# Designing a minibinder against an Xcc1710-like protein

The target is the Xcc1710-like domain-containing protein from Advenella.

Target sequence: MQLQKVERSALNTVTRYGDSHIDVNDVRYENAICFKPEGPITTWPVRKVSDITTQLLELAAGVTARPSSALDFLDDNAPSSYDNAPDILLIGTGAKQVFISPQILAPLLKARIGIECMDSQAAARTYNVLMSEGRNVAVALMLNEDKGND

Starting binder sequence: GDEEFRRFLRRAMREYDEFKRRAKGLPEDLFVNALFQFAFYVYPYYEDGDPRYFDRFFDYLDRLQ

Here is the predicted structure of the unmutated complex.
């Protein structure tokens, strides 16, 4: 009997990525999704990169923005603007890598969340490695954009 | 393949950890700029496996400090 890493048996793992689907732990999703190693698989309502807003990145990162108080900007020890921030957020932008405007990224970068955009297959592969090594990672995966019935 | 990919990622993550360690005292605006620059250099490393992109990044980071 091999008991290796039993505590990770329930971790979210991308098991397949194709033109029209993403399989996580062999469950098929036919829409963009975001998730962390633990927790639910969340629908990510993004069909193209121009849909992406800071709020949708916050959803992908699994964070909740805190209202800032006037005293926060005076206090070098103020809490982060987010609860549950990952160390890195991976964004799979579909069939090819597309950059996201720095202005949209800025609030998450200010919270010291690393953000890396790449094609979705690369993002899924990268996520699986980082997750398997115990890194605090979040991922959002778009499907490939179709120009028809691909 | 898969083992080579894991080695590249482990290298990239070590460099990311080192960046964060060296950048701990940077003002927020400079840290955000440096973080964006780091992500920009990781992309070509990811594509062609040449770690010399990190040398260029750390030269940049050193000039900020």
């Amino acid at each position: 009997m091999q008991l290796q890493k039993v505590e990770r048996s329930a971790l979210n793992t991308v098991t397949r990525y194709g033109d029209s689907h993403i399989d996580v732990n062999d469950v098929r999703y036919e829409n963009a999704i975001c998730f962390k190693p633990e927790g639910p698989i969340t629908t990510w309502p993004v069909r193209k990169v121009s849909d992406i807003t800071t709020q949708l990145l916050e959803l992908a990162a699994g964070v909740t923005a805190r209202p800032s108080s006037a005293l926060d900007f005076l206090d070098d020890n103020a809490p982060s603007s987010y609860d549950n921030a990952p160390d890195i957020l991976l964004i799979g932008t579909g069939a090819k890598q597309v950059f996201i405007s720095p202005q949209i990224l800025a609030p998450l970068l200010k919270a010291r969340i690393g953000i890396e955009c790449m094609d979705s297959q690369a993002a899924a592969r990268t996520y699986n490695v980082l997750m398997s090594e115990g890194r605090n990672v979040a991922v959002a995966l778009m499907l490939n954009e179709d120009k028809g019935n691909d | 393949g898969d083992e080579e990919f894991r080695r590249f990622l482990r290298r990239a993550m070590r460099e990311y950890d080192e960046f964060k360690r060296r950048a701990k005292g940077l003002p927020e605006d400079l840290f955000v700029n440096a973080l964006f620059q780091f992500a920009f250099y990781v992309y070509p490393y990811y594509e062609d496996g040449d770690p010399r992109y990190f040398d260029r990044f750390f030269d940049y980071l050193d000039r900020l400090q």

Every structure and every effect on binding described here is inferred by computation, and none is observed in an experiment.

## 1. F5E/M13W

With the starting binder as the baseline, what happens when F5E and M13W are made together?

Prediction: The variant is far less likely to bind, by the model. Both positions lie on the binder's first helix, where F5 rests against target residues R125, T126 and V129, and M13 against the target's L130 and R135. After the mutations, the model finds no reliable placement for the binder. Glutamate may put a charge where a nonpolar surface is needed, and tryptophan may be too bulky, but this pair cannot separate the two effects.

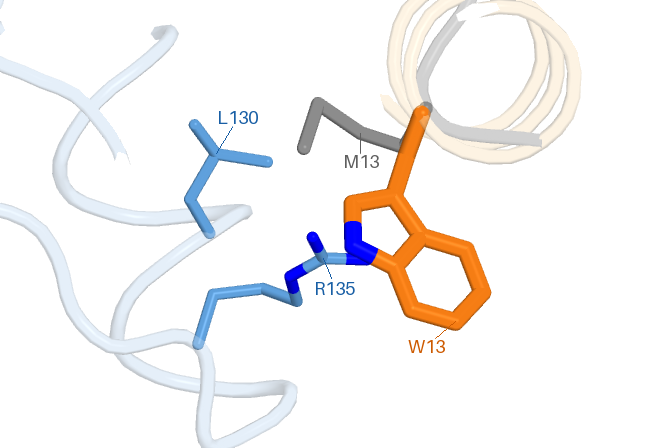
M13W, overlaid on the baseline's pose near target residues L130 and R135, with the old side chain in gray, the new one in orange and the target's residues in blue. Dashes in these pictures mark polar contacts in a single prediction; some don't hold up in repeat predictions, and the text doesn't count them.

## 2. F5M

What does F5M do, exchanging one hydrophobic side chain for another?

Prediction: It is predicted to bind far worse. The baseline's ring lies across R125, T126 and V129 on a target helix, whereas the methionine variant has no trustworthy docked structure. Hydrophobicity alone seems insufficient here. A flat, rigid ring probably covers this patch in a way that a slender, flexible chain cannot.

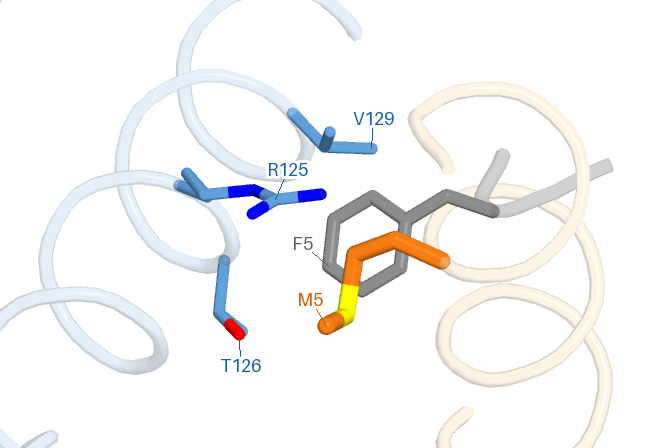
F5M beside target residues R125, T126 and V129.

## 3. Y16N

Further along the first helix, how does the binder respond to Y16N?

Prediction: By the model, binding becomes much less likely. In the baseline, Y16 hydrogen-bonds to the backbone of the target's D87 and G114; with asparagine, the binder's position is uncertain. Asparagine also forms hydrogen bonds, but it is much shorter than tyrosine and plausibly cannot reach these partners.

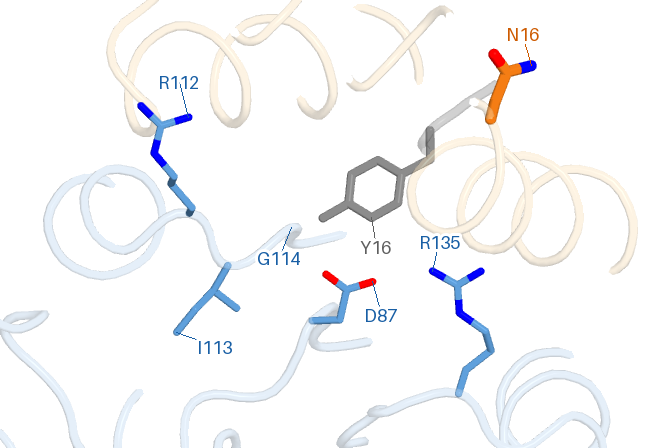
Y16N, overlaid on the baseline's pose, with target residues D87, R112, I113, G114 and R135.

## 4. L26Q

What about L26Q, in the loop between the binder's first two helices?

Prediction: This variant is predicted to bind far worse. L26 only grazes the target's R112, yet with glutamine the model cannot settle on a complex. So slight a contact does not explain the result. One possibility is that leucine helps hold the binder's own helices in position.

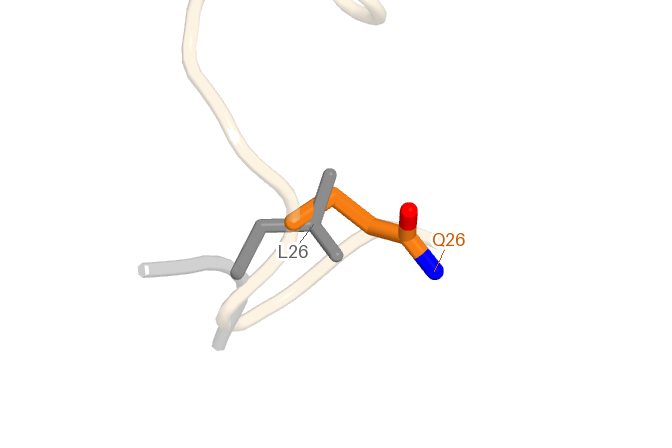
L26Q, with no target residue near enough to be drawn.

## 5. Y16V

How does a nonpolar side chain fare at position 16, as in Y16V?

Prediction: Valine leaves the binder far less likely to bind, by the model. It has no hydroxyl to make tyrosine's hydrogen bonds to the target backbone at D87 and G114, and no dependable pose emerges. Since a short polar residue and a short nonpolar one both do poorly, the position may need reach and a hydrogen-bonding tip together.

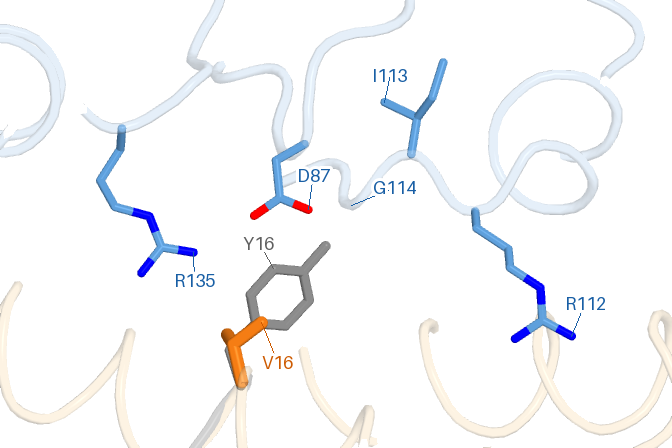
Y16V, superimposed on the baseline's pose, among target residues D87, R112, I113, G114 and R135.

## 6. F5E

What does F5E do on its own, with M13 left in place?

Prediction: The single mutant is predicted to bind far worse. The ring that covers the target's R125, T126 and V129 is gone, and the binder has no clear placement. Glutamate could in principle pair with R125, but that opportunity apparently does not replace aromatic packing. F5E is thus enough for a large loss like that in variant 1, while the effect of M13W remains unknown.

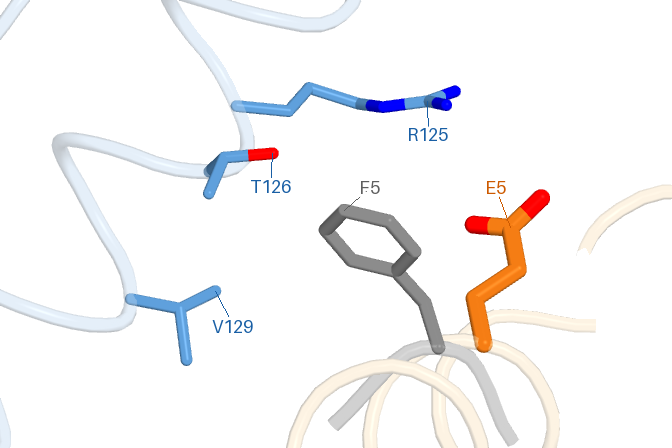
F5E next to target residues R125, T126 and V129.

## 7. F36Y

On the binder's second helix, what follows from adding a hydroxyl through F36Y?

Prediction: The variant is predicted to bind far better, and it becomes the baseline. Tyrosine touches the same target residues as phenylalanine: P102, L105 and L109. The new contacts appear on the binder's first helix, where M13 and Y16 both reach the target's I88, and Y16 also lies against G114.

The hydroxyl has no identified partner, so the local contacts do not explain the gain. It may shift the binder subtly so that the first helix sits more snugly.

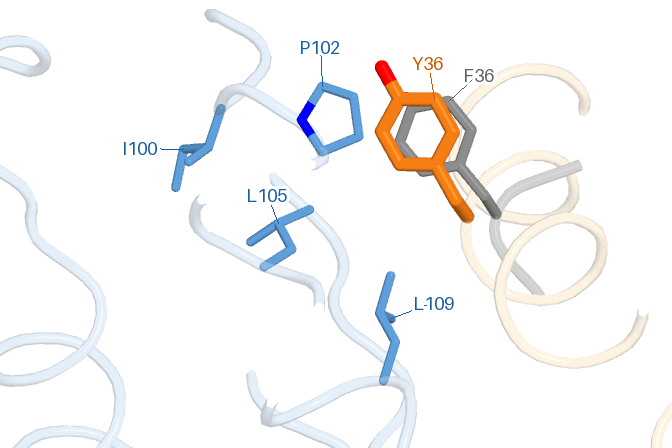
F36Y with target residues I100, P102, L105 and L109.

## 8. Y16K

With Y36 carried forward, what is the effect of Y16K?

Prediction: The model rates this variant much less likely to bind. The baseline's Y16 combines hydrogen bonds to the target backbone at D87 and G114 with packing against I88 and G114. Lysine yields no convincing complex. It has length and a polar tip, but it is flexible and charged, which suggests that tyrosine's rigid, neutral ring matters too.

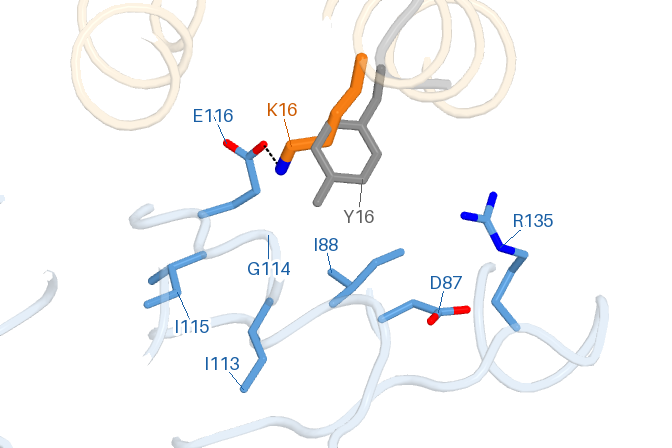
Y16K amid target residues including D87, I88, G114 and R135.

## 9. V32R/L35I

What happens when two second-helix positions change at once, in V32R/L35I?

Prediction: Together they are predicted to bind far worse. In the baseline, V32 meets the target's L109 and K110, while L35 nestles against L109, R112 and G114. The variant cannot be placed with confidence. Arginine would bring positive charge near the target's K110 and R112, and isoleucine branches closer to the backbone than leucine does. Either mutation, or both, could be responsible.

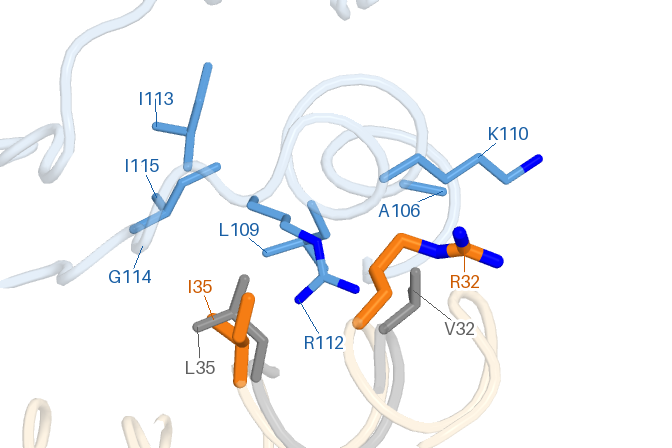
V32R/L35I, overlaid on the baseline's pose, with target residues including L109, K110, R112 and G114.

## 10. K20R

K20R keeps a positive charge on the first helix; how does it compare?

Prediction: It is far less likely to bind, by the model. K20 forms a salt bridge with the target's D87, whereas arginine instead hydrogen-bonds to the backbone of the target's R112. A close approach of like charges, between binder D17 and target D87, also disappears, but that relief evidently does not compensate. The inference is that pairing with D87 matters more than simply keeping the charge.

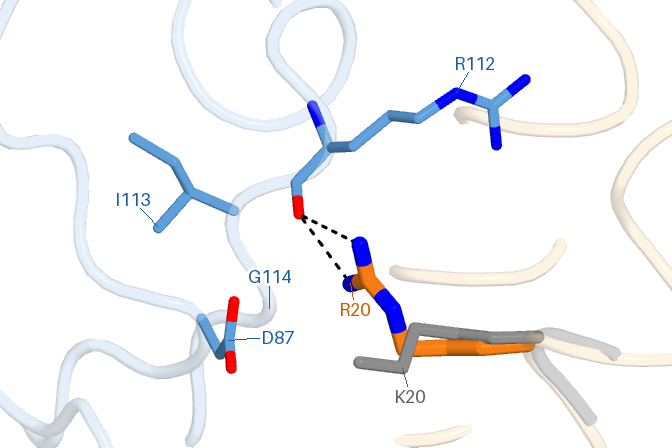
K20R near target residues D87, R112, I113 and G114.

## 11. R6L

Near the start of the first helix, what does R6L bring?

Prediction: Leucine gives a design predicted to bind much worse. R6 leans on the target's V129, but L6 keeps no consistent contact, and the binder adopts a different pose. Leucine might seem a natural partner for valine. Arginine, however, offers a long nonpolar stem with a water-friendly tip, which may better suit this spot.

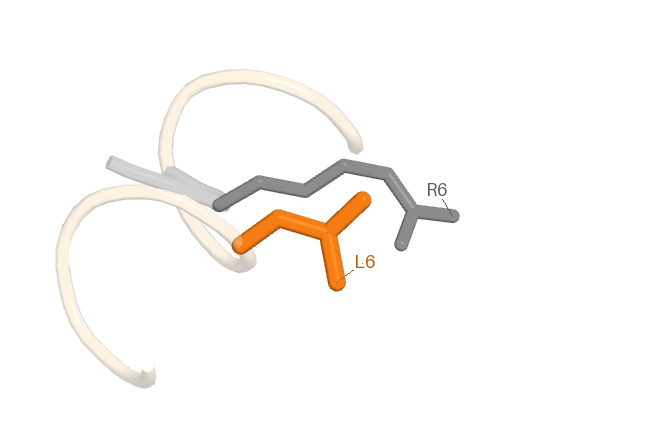
R6L, with the old binder overlaid on the new pose and no target residue near enough to be drawn.

## 12. F5K/L35F

What if one helix gives up a ring and the other gains one, as in F5K/L35F?

Prediction: Binding is far less likely, according to the model. The baseline has F5 on the target's R125, T126 and V129, and L35 on L109, R112 and G114; the variant has no reliable docking. Lysine could be repelled by R125, and phenylalanine could crowd the space that leucine fills. The other F5 variants make F5K a suspect, although neither mutation is tested alone.

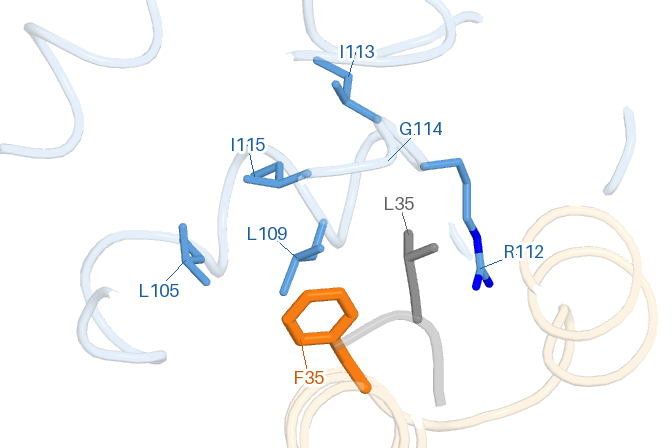
L35F with target residues including L105, L109, R112 and G114.

## 13. F31I

How does the second helix take to F31I?

Prediction: The design is predicted to bind far worse. F31 lies against the target's R112, and with isoleucine the arrangement of the complex is unresolved. An aromatic face can pack along arginine and interact favorably with its positive charge. A smaller, branched aliphatic side chain probably offers too little of either.

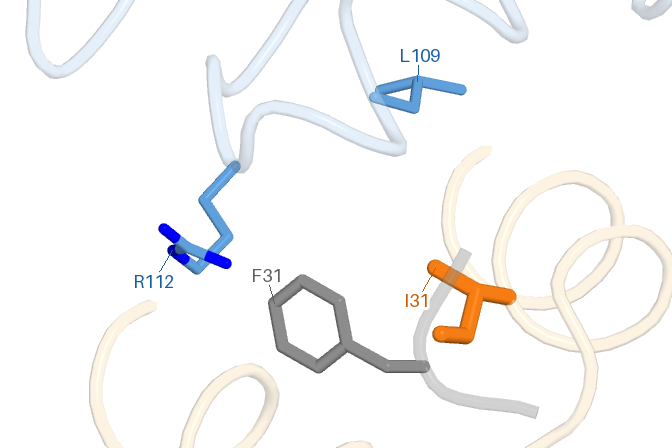
F31I beside target residues L109 and R112.

## 14. L9V

What comes of shortening a first-helix side chain with L9V?

Prediction: The variant is more likely to bind, by the model, and V9 joins Y36 in the baseline. Valine keeps leucine's contacts with the target's T126 and V129 and adds L130. Elsewhere, binder A39 now meets the target's E116, while M13 and Y16 lose touch with I88. A smaller residue gaining a neighbor suggests that the binder settles differently against this target helix.

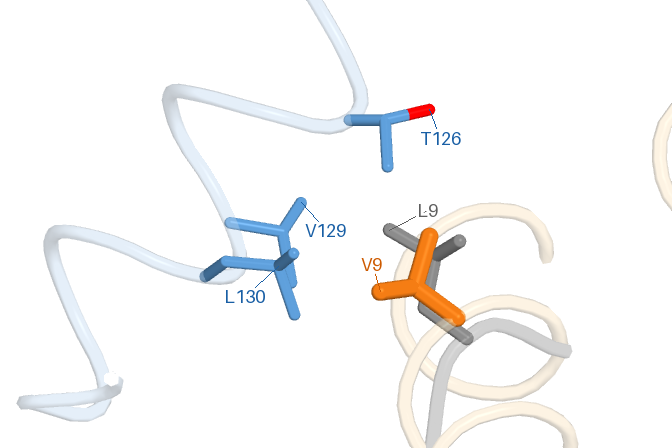
L9V against target residues T126, V129 and L130.

## 15. A39S/F40L

What is the result of A39S/F40L, at adjacent positions on the second helix?

Prediction: The pair is predicted to bind better, and both mutations enter the baseline. A39 rests on the target's E116, whereas serine only brushes F99, I115 and E116. Leucine at position 40 retains the contact with the target's F99, and binder F38 gains one with E116. The helix may fit more comfortably after this exchange, but neither mutation can be credited separately.

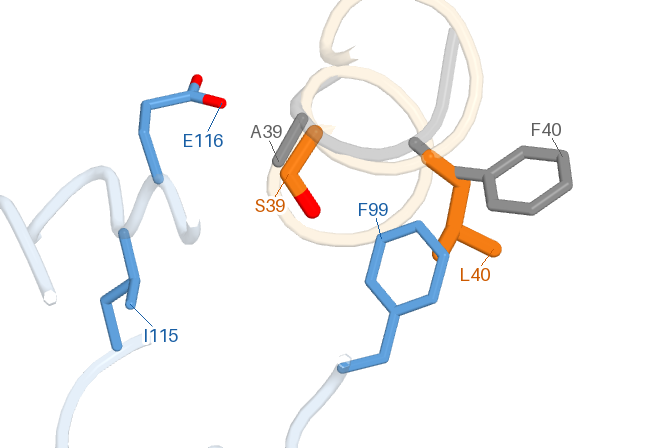
A39S/F40L with target residues F99, I115 and E116.

## 16. F31Y

What does an added hydroxyl do at position 31, in F31Y?

Prediction: The variant is about as likely to bind as the baseline, by the model, so F31 stays. Tyrosine preserves the packing against the target's R112, although binder F38 loses its contact with E116. Set beside F31I, this suggests that the ring is what counts here and that the hydroxyl adds little.

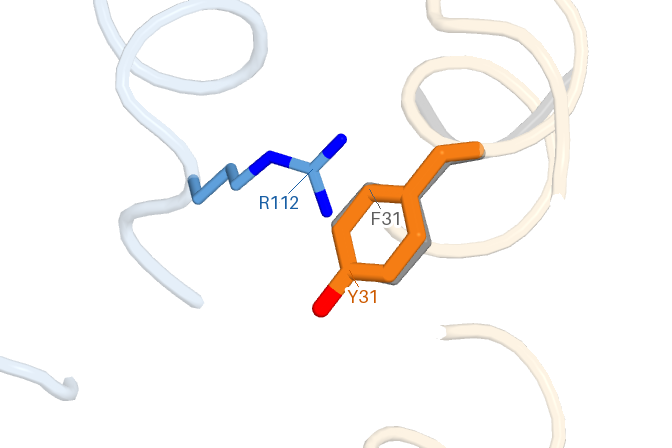
F31Y alongside target residue R112.

## 17. Y16N

How does Y16N behave in a baseline that now carries L9V/F36Y/A39S/F40L?

Prediction: Once again, it is predicted to bind far worse. The baseline's Y16 still hydrogen-bonds to the target backbone at D87 and G114 and rests against G114, while asparagine leaves the binder without a credible pose. The gains elsewhere apparently do not make this tyrosine dispensable.

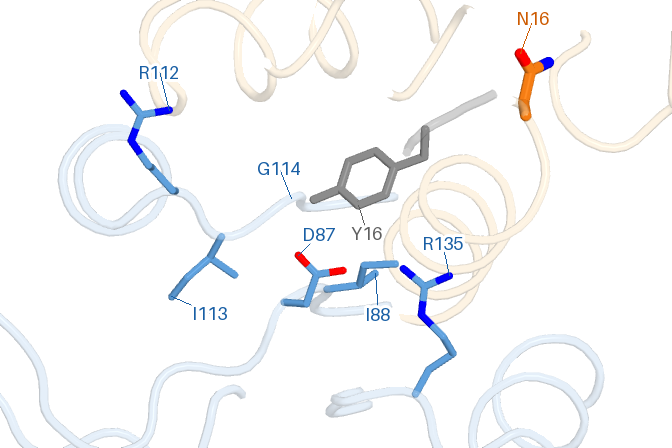
Y16N, overlaid on the baseline's pose, with target residues including D87, I88, G114 and R135.

## The best design and what the target favors

The best design is variant 15, which carries L9V/F36Y/A39S/F40L. It is predicted to bind far better than the starting binder, and its interface is modelled with confidence.

Final sequence: GDEEFRRFVRRAMREYDEFKRRAKGLPEDLFVNALYQFSLYVYPYYEDGDPRYFDRFFDYLDRLQ

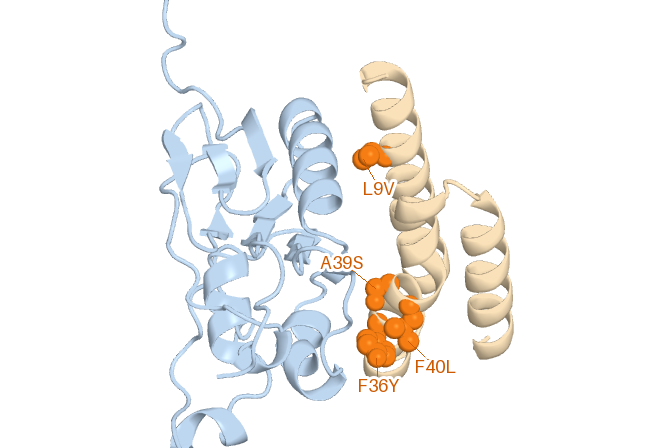
The whole final complex, with the target in pale blue, the binder in pale orange and the side chains of L9V/F36Y/A39S/F40L as orange spheres.

On the binder's first helix, the predictions favor phenylalanine at position 5 over the target's R125, T126 and V129, with a compact valine at 9 beside it. They favor arginine at 6, which in the final model touches the target's V129 and hydrogen-bonds to S132. Position 16 calls for tyrosine, reaching the target backbone at D87 and G114, and position 20 for lysine, pairing with D87. Binder M13 lies on the target's I88 and L130, and R10 and D17 form salt bridges with E133 and R135 respectively, though no variant isolates these contributions.

On the second helix, the model prefers an aromatic ring at 31 against the target's R112, and tyrosine at 36 against P102 and L105. The aliphatic V32 and L35 cover the target's L109, while S39 and L40 are favored as a pair near F99 and E116. Binder F38, Y43 and Y46 extend the interface to the target's E116, Q97, F99 and M118, but are untested.

The predictions argue against removing the rings at 5, 16 or 31, placing leucine at 6 or glutamine at 26, and making V32R/L35I together. They also warn against assuming that a conservative mutation is neutral: K20R, F31Y and F36Y all look modest, yet their predicted effects on binding run from a large loss, through no real change, to a large gain.